# Shaping a minibinder against a MADF domain-containing protein

The target is a MADF domain-containing protein from Ditrysia.

Target sequence: MAKEREAWTKTIDLIRELSYLWDKKHKEYFNRDMRQEAFKMLLQLFNEETGKNTTLADFKKKLENMRTTYGRELKKVNASKQTGSGSNDIYVPSVWYYRLFEFLEGTTEPCRPGTDTLDEVR

Starting binder: NKKEKKMKKLKKISNKILKEIEKKMKLLRKQLKSASGEEKKEIKAALRIRARLYLIAKRIFPEKIKEILQ

Predicted complex (target, then binder):
């Protein structure tokens, strides 16, 4: 439990630095092979940190679920800023990894038809 | 010919990934020189995990090249 949470913390911190994994403005963002190799590296580290045998598919799926949850929680935070009666009414996400994904805030767009997700698994 | 093309592509990718990790570690080492207290501990932890990722990358890419050449 604590070891797995720590490993995810390290993984998400490393993803923040490997900006081609999430920043559409990076010239390698659309390089499928580079993204795949980076995720394989991160997976190897995660399995070594946790002692688990997580598959690449499950690893990417968990990350995608975390990002989706972050997006939903961010929307709640933003909505509470507009409708709250004061600063004490701001929604505070309870999910433990929320602050780890704050680097995505500038890349998370309002809900619009046809908007692609940033982390599609292939 | 296909094997050579695949090998060159993988080497190019591995070099880019390794250089990116090295660049961040250099920045962290510079920040470490002026850091104190809790900031210093955080920078050391960031360096440790990146060093491990670097060593993983240096191990797995040659292994993949061997697989291509078989």

Every structure and binding outcome described here is computed rather than measured.

## 1. R50L and L53Q

Binder Arg50 forms salt bridges with target Asp13 and Glu17, while binder Leu53 nestles among target Leu14, Met41, Leu42 and Leu45. The model says these second-helix changes greatly weaken the interface. The binder shifts, and neither new residue holds a contact. Losing charge pairing and hydrophobic burial together is the likely cause.

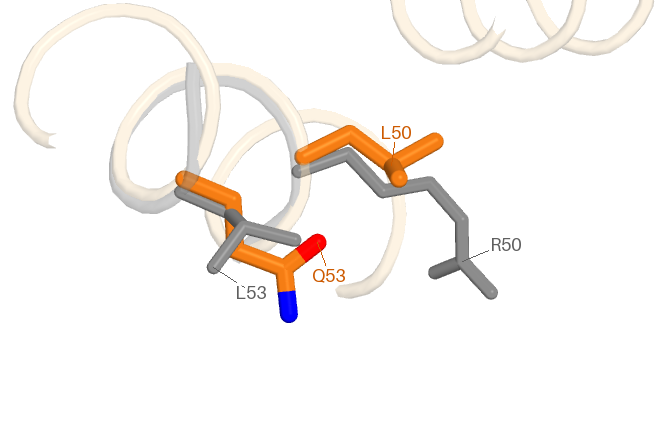
R50L and L53Q, with the old binder laid onto the new pose; close-ups show old side chains gray, new ones orange and any target residues blue. Each close-up shows one of several predicted models, with close polar atoms joined by dashes; the discussion ignores those that don't recur across predictions.

## 2. I17N and K24V

On the binder's first helix, Ile17 touches target Met34, Glu37, Ala38 and Met41, and Lys24 pairs with target Glu17. Under this mutant, interaction is predicted to be strongly favored, and it becomes the incumbent. Binder Asn17 hydrogen-bonds to target Tyr20 and the Met34 backbone while still touching Met34 and Met41. Binder Val24 rests against target Glu17. The hydrogen bonds plausibly outweigh the lost salt bridge, although neither change is tested alone.

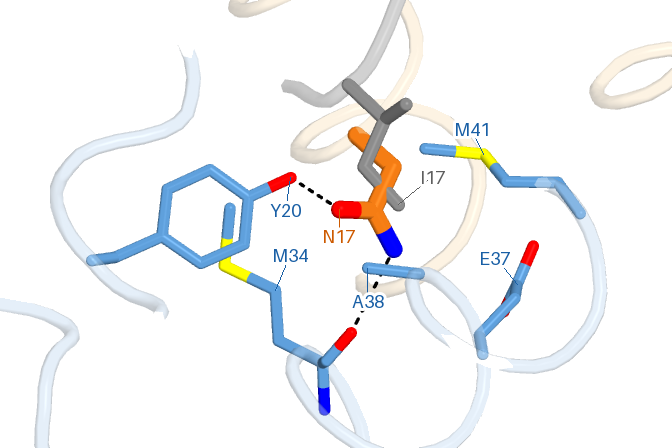
I17N with target Tyr20, Met34, Glu37, Ala38 and Met41.

## 3. I13K, I21V and R52K

Binder Ile13 lies against target Asp33, Met34 and Glu37, Ile21 against target Met41, and Arg52 against target Leu45 and Glu48. With these changes, modelled association deteriorates sharply. Binder Lys13 disengages, Val21 only grazes the target, and Lys52 trades a salt bridge to target Glu48 for one to Glu49. Thinner packing along the first helix probably contributes.

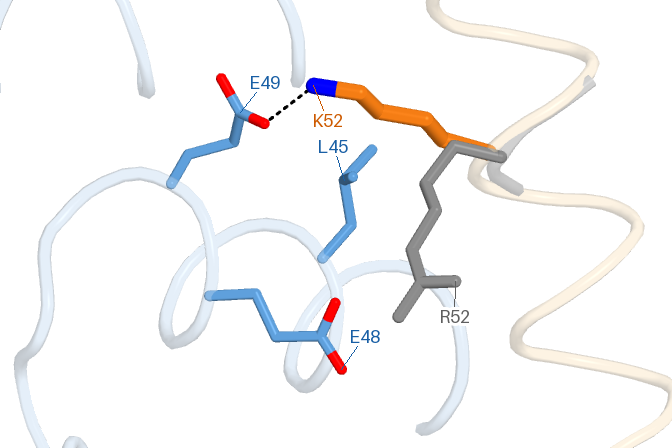
R52K with target Leu45, Glu48 and Glu49.

## 4. S14R and N17L

Binder Ser14 brushes target Glu37, and binder Asn17 hydrogen-bonds to target Tyr20 and Met34. The computed effect on binding is strongly unfavorable. Binder Arg14 finds no lasting partner, while Leu17 touches target Tyr20 and Met41 but cannot supply the hydrogen bonds. Designs with either isoleucine or leucine here trail the incumbent, suggesting that the site rewards a polar amide.

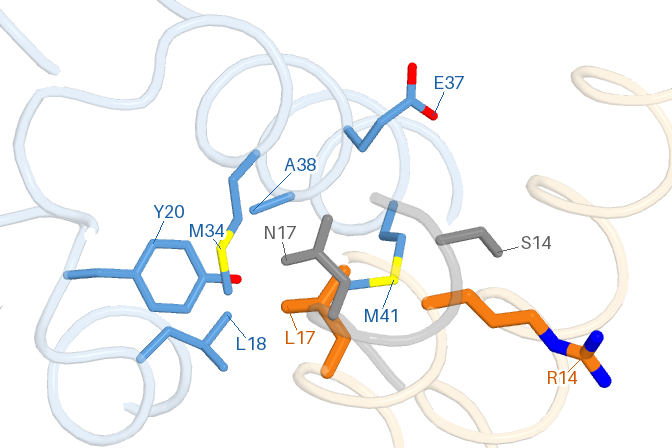
N17L and S14R with target Tyr20, Met34, Glu37 and Met41.

## 5. I56F and A57K

Binder Ile56 contacts target Met41, Gln44 and Leu45, and Ala57 skims target Glu37 and Met41. The model says the pair severely weakens the interface. No reliable bound arrangement emerges, so new contacts cannot be assigned. Two larger side chains, one charged, may crowd target Met41.

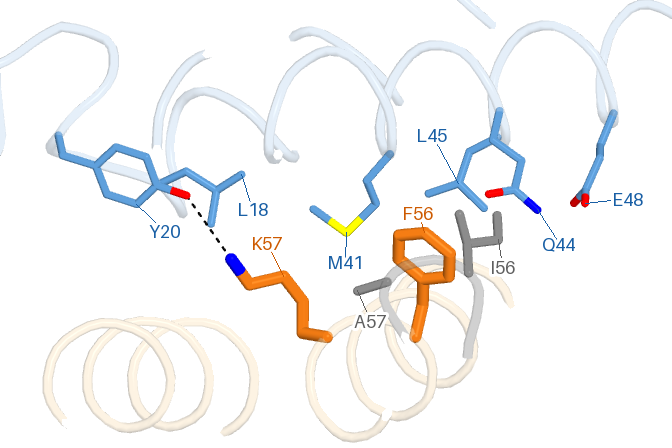
I56F and A57K with target Met41, Gln44, Leu45 and Glu48.

## 6. R50N and K64L

Binder Arg50 pairs with target Asp13 and Glu17, and binder Lys64 with target Glu37. Under this mutant, interaction is expected to be strongly disfavored. Neither replacement keeps a stable contact. Neutral side chains cannot form salt bridges, which probably leaves two acidic regions of the target poorly complemented.

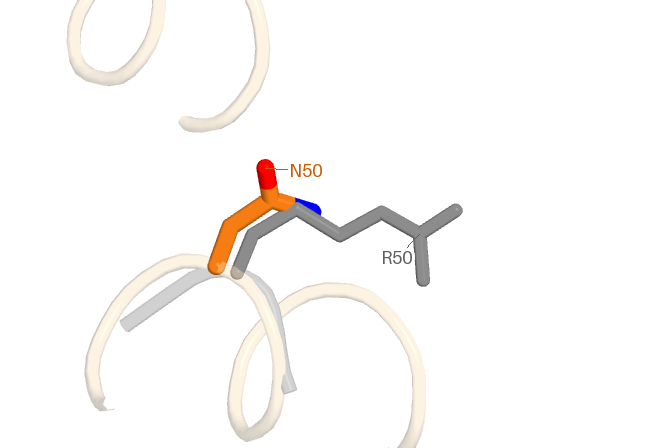
R50N, with the old binder laid onto the new pose.

## 7. S14Y and L53W

Binder Ser14 scarcely reaches target Glu37, whereas Leu53 sits in the target's leucine-rich patch. With these changes, predicted association deteriorates greatly. Binder Tyr14 stays unengaged, and Trp53 spreads across target Leu14, Leu18, Ala38, Met41 and Leu42 but leaves Leu45. Binder Ile21 and Ile60 lose contact with target Met41 and Lys40, respectively. The bulky indole may gain reach at the expense of the surrounding fit.

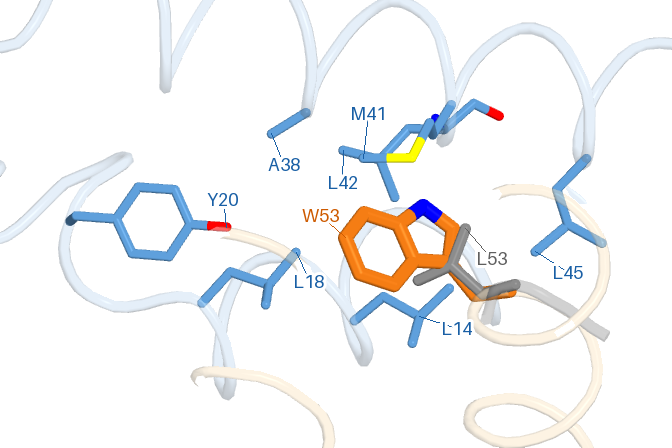
L53W with target Leu14, Leu18, Ala38, Met41, Leu42 and Leu45.

## 8. K6M, I60L and P62K

Binder Ile60 touches target Lys40 and Met41, while binder Lys6 and Pro62 have no persistent partners on the target. The computed call on binding is favorable, and this mutant becomes the incumbent. Binder Leu60 keeps the same partners, Met6 and Lys62 remain unengaged, and Ala57 now settles against target Met41. A closer local fit or replacing a helix-straining proline could help, but the contacts do not settle which change matters.

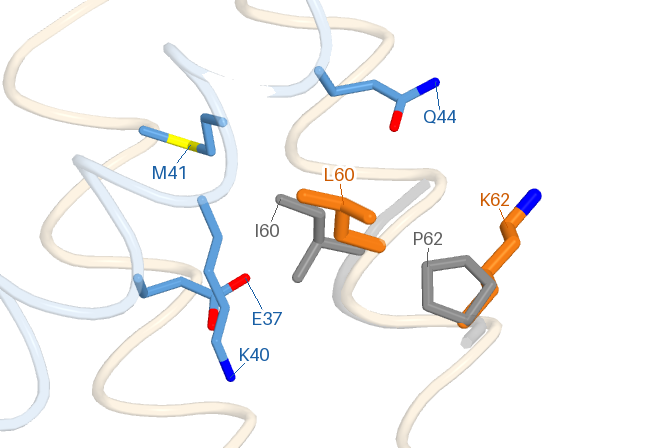
I60L and P62K with target Glu37, Lys40, Met41 and Gln44.

## 9. I13W, K16N and R50A

Binder Ile13 covers target Asp33, Met34 and Glu37, Lys16 pairs with target Glu28, and Arg50 with target Asp13 and Glu17. The model says these changes greatly weaken the interface, and it cannot place the binder with confidence. Removing salt bridges from both helices while adding a bulky ring may be too much to accommodate.

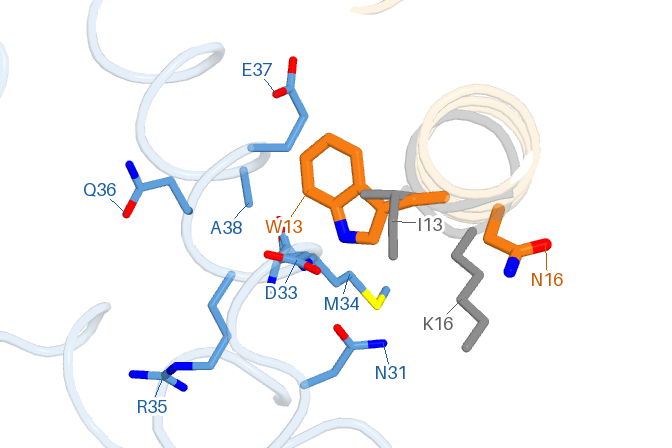
I13W and K16N laid onto the incumbent's pose, with target Asn31, Asp33, Met34 and Glu37.

## 10. K9S, K16H and R50K

All three binder residues form salt bridges: Lys9 to target Asp33, Lys16 to target Glu28, and Arg50 to target Asp13 and Glu17. Under this mutant, interaction is predicted to be disfavored. Binder Ser9 loses contact, His16 touches target Tyr20, Glu28 and Met34 without an ion pair, and Lys50 bridges only to target Glu17. Binder Asn17 also loses its hydrogen bond to the target's backbone. Reduced charge pairing probably contributes, since arginine's broad guanidinium spans two carboxylates more readily than lysine's amine.

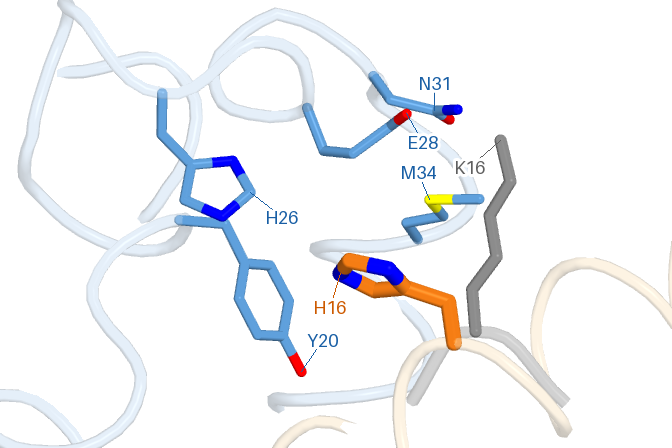
K16H with target Tyr20, His26, Glu28, Asn31 and Met34.

## 11. E20D and L53R

Binder Glu20 leans on target Tyr20, and Leu53 on target Leu14, Met41, Leu42 and Leu45. With these changes, modelled association deteriorates severely. The binder's placement becomes uncertain. Burying arginine's charge among nonpolar side chains is a likely penalty, though shortening residue 20 may add to it.

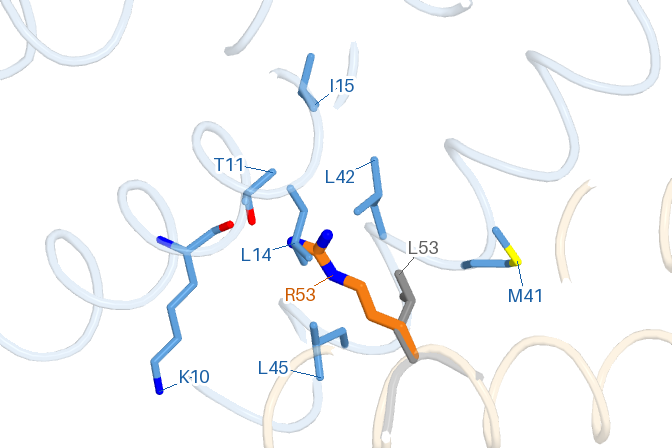
L53R laid onto the incumbent's pose, with target Leu14, Met41, Leu42 and Leu45.

## 12. E20A and I49L

Binder Glu20 touches target Tyr20, and Ile49 meets target Lys10 and Leu14. The predicted effect on binding is about neutral, so the incumbent stays. Binder Ala20 still reaches the tyrosine, while Leu49 keeps both partners and adds target Leu45. The carboxylate at position 20 appears dispensable, and position 49 seems to accept another hydrophobic shape.

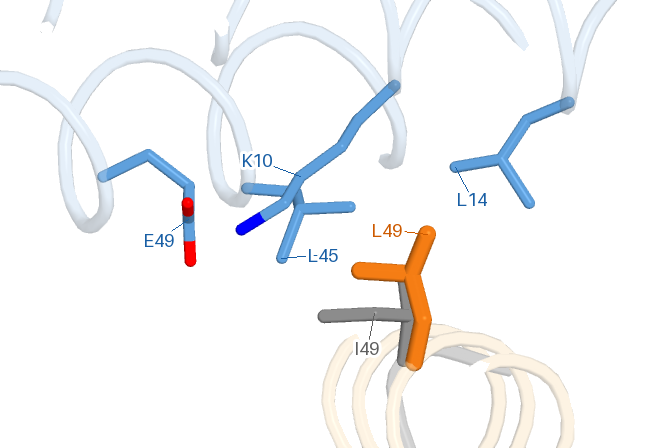
I49L with target Lys10, Leu14, Leu45 and Glu49.

## 13. I56V and K64E

Binder Ile56 contacts target Met41, Gln44 and Leu45. Binder Lys64 pairs with target Glu37 but lies near the target's like-charged Lys40. The model says the interface is left essentially intact, and the incumbent stays. Binder Val56 retains the same partners, while Glu64 pairs with target Lys40 and lies near Glu37. The charge reversal apparently exchanges one balance of attraction and repulsion for another.

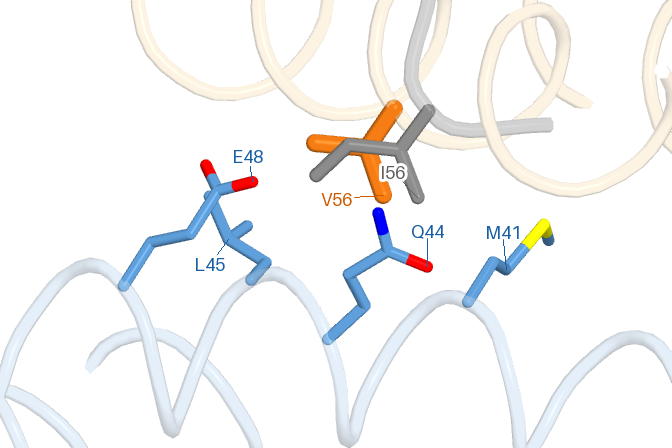
I56V with target Met41, Gln44, Leu45 and Glu48.

## 14. I13V, E20S and R50H

Binder Ile13 meets target Asp33, Met34 and Glu37, Glu20 meets target Tyr20, and Arg50 bridges target Asp13 and Glu17. Under this mutant, interaction is expected to be heavily disfavored. The model yields no trustworthy complex. Since position 20 tolerates alanine, suspicion falls more on the smaller valine and the short, mostly neutral histidine.

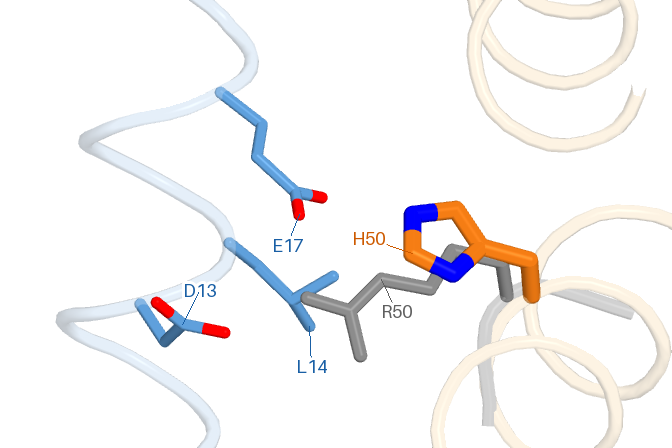
R50H laid onto the incumbent's pose, with target Asp13, Leu14 and Glu17.

## 15. I49Y and I56M

Binder Ile49 rests on target Lys10 and Leu14, and Ile56 on target Met41, Gln44 and Leu45. With these changes, predicted association seems to hold, and the incumbent remains. Binder Tyr49 adds target Leu45 and Glu49, while Met56 exchanges target Leu45 for Glu48. Both positions appear adaptable, but broader contact brings no clear gain.

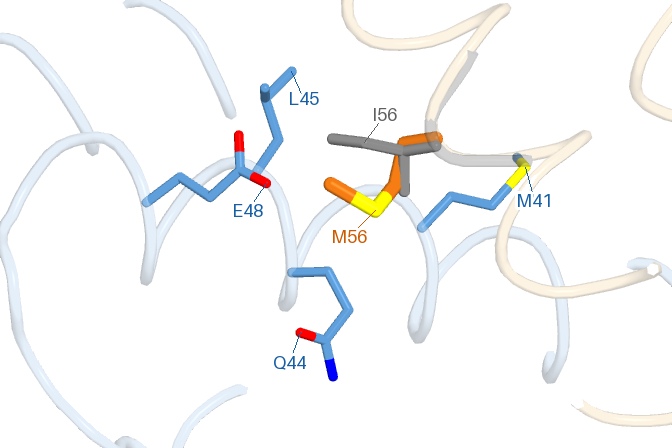
I56M with target Met41, Gln44, Leu45 and Glu48.

## 16. I21Y, R50W and R52Y

Binder Ile21 touches target Met41, Arg50 pairs with target Asp13 and Glu17, and Arg52 with target Glu48 and Glu49. The computed call on binding is strongly unfavorable. No dependable binding geometry is found. The aromatic rings cannot replace the arginines' charges, and their bulk may also obstruct the fit.

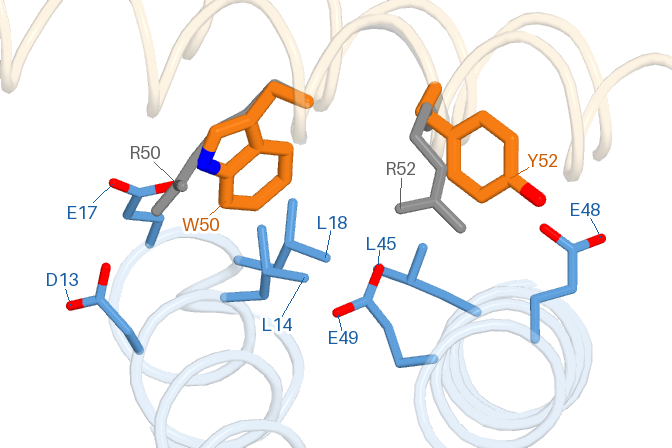
R50W and R52Y laid onto the incumbent's pose, with target Asp13, Glu17, Glu48 and Glu49.

## 17. I13Y, I49S and I56T

Binder Ile13 covers target Asp33, Met34 and Glu37, Ile49 covers target Lys10 and Leu14, and Ile56 covers target Met41, Gln44 and Leu45. The model says these changes greatly weaken the interface. Binder Tyr13 keeps the same partners, but Ser49 merely grazes target Leu14, and both Thr56 and Ile21 lose target Met41. Small polar groups probably cover this hydrophobic surface poorly, though the tyrosine may share the blame.

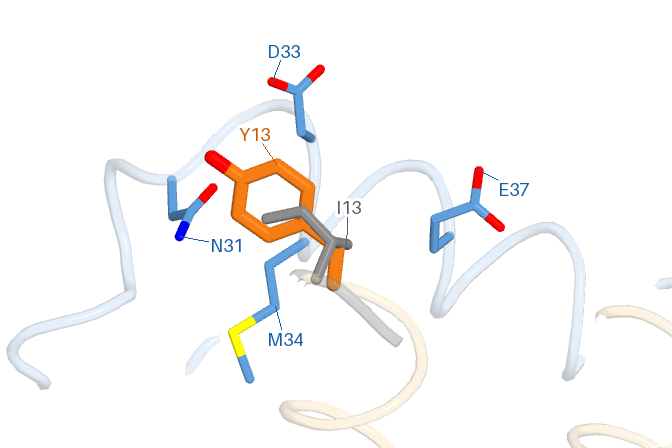
I13Y with target Asn31, Asp33, Met34 and Glu37.

## 18. R52E, A57L and K64I

Binder Arg52 pairs with target Glu48 and Glu49, Ala57 touches target Met41, and Lys64 pairs with target Glu37. Under this mutant, interaction is predicted to be strongly disfavored. Binder Glu52 faces like charges, Leu57 reaches target Glu37 and Met41, and Ile64 disengages. Repulsion and lost salt bridges probably outweigh new hydrogen bonds from binder Ser14 and Asn17 to target Glu37.

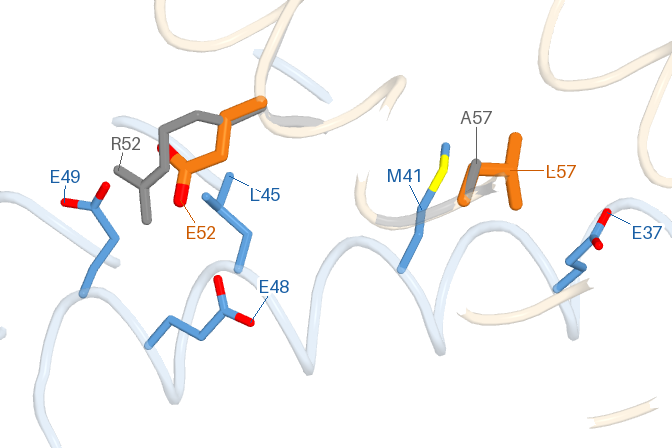
R52E and A57L with target Glu37, Met41, Leu45, Glu48 and Glu49.

## What the target wants from a binder

The best design is mutant 8, which carries I17N and K24V together with K6M, I60L and P62K. Its interface is confidently modelled, and its predicted binding is far better than the starting binder's.

Final binder: NKKEKMMKKLKKISNKNLKEIEKVMKLLRKQLKSASGEEKKEIKAALRIRARLYLIAKRLFKEKIKEILQ

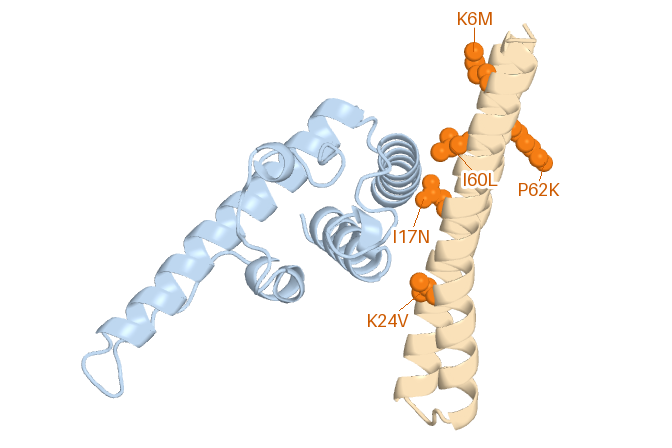
The final complex, with the target pale blue, the binder pale orange and side chains that differ from the start as orange spheres.

The predictions favor a hydrophobic center bordered by positive charges, although every mutant combines changes, so individual preferences remain inferences. At the center, binder Leu53 suits target Leu14, Met41, Leu42 and Leu45, while binder Ile21, Ile56, a small Ala57 and Leu60 surround the methionine. On the binder's first helix, the predictions favor isoleucine at 13 and an asparagine at 17 that hydrogen-bonds to target Tyr20 and the Met34 backbone.

At the border, they favor binder Arg50 against target Asp13 and Glu17, and every mutant that replaces it fares worse. Binder Lys9, Lys16, Arg52 and Arg59 meet further acidic residues. There is latitude in the binder for alanine at 20, leucine or tyrosine at 49, valine or methionine at 56, and glutamate at 64.

The predictions disfavor designs with polar, charged or oversized residues at binder position 53, large ones at 57, small polar ones at 49 and 56, an acid at 52, or fewer salt bridges along the border.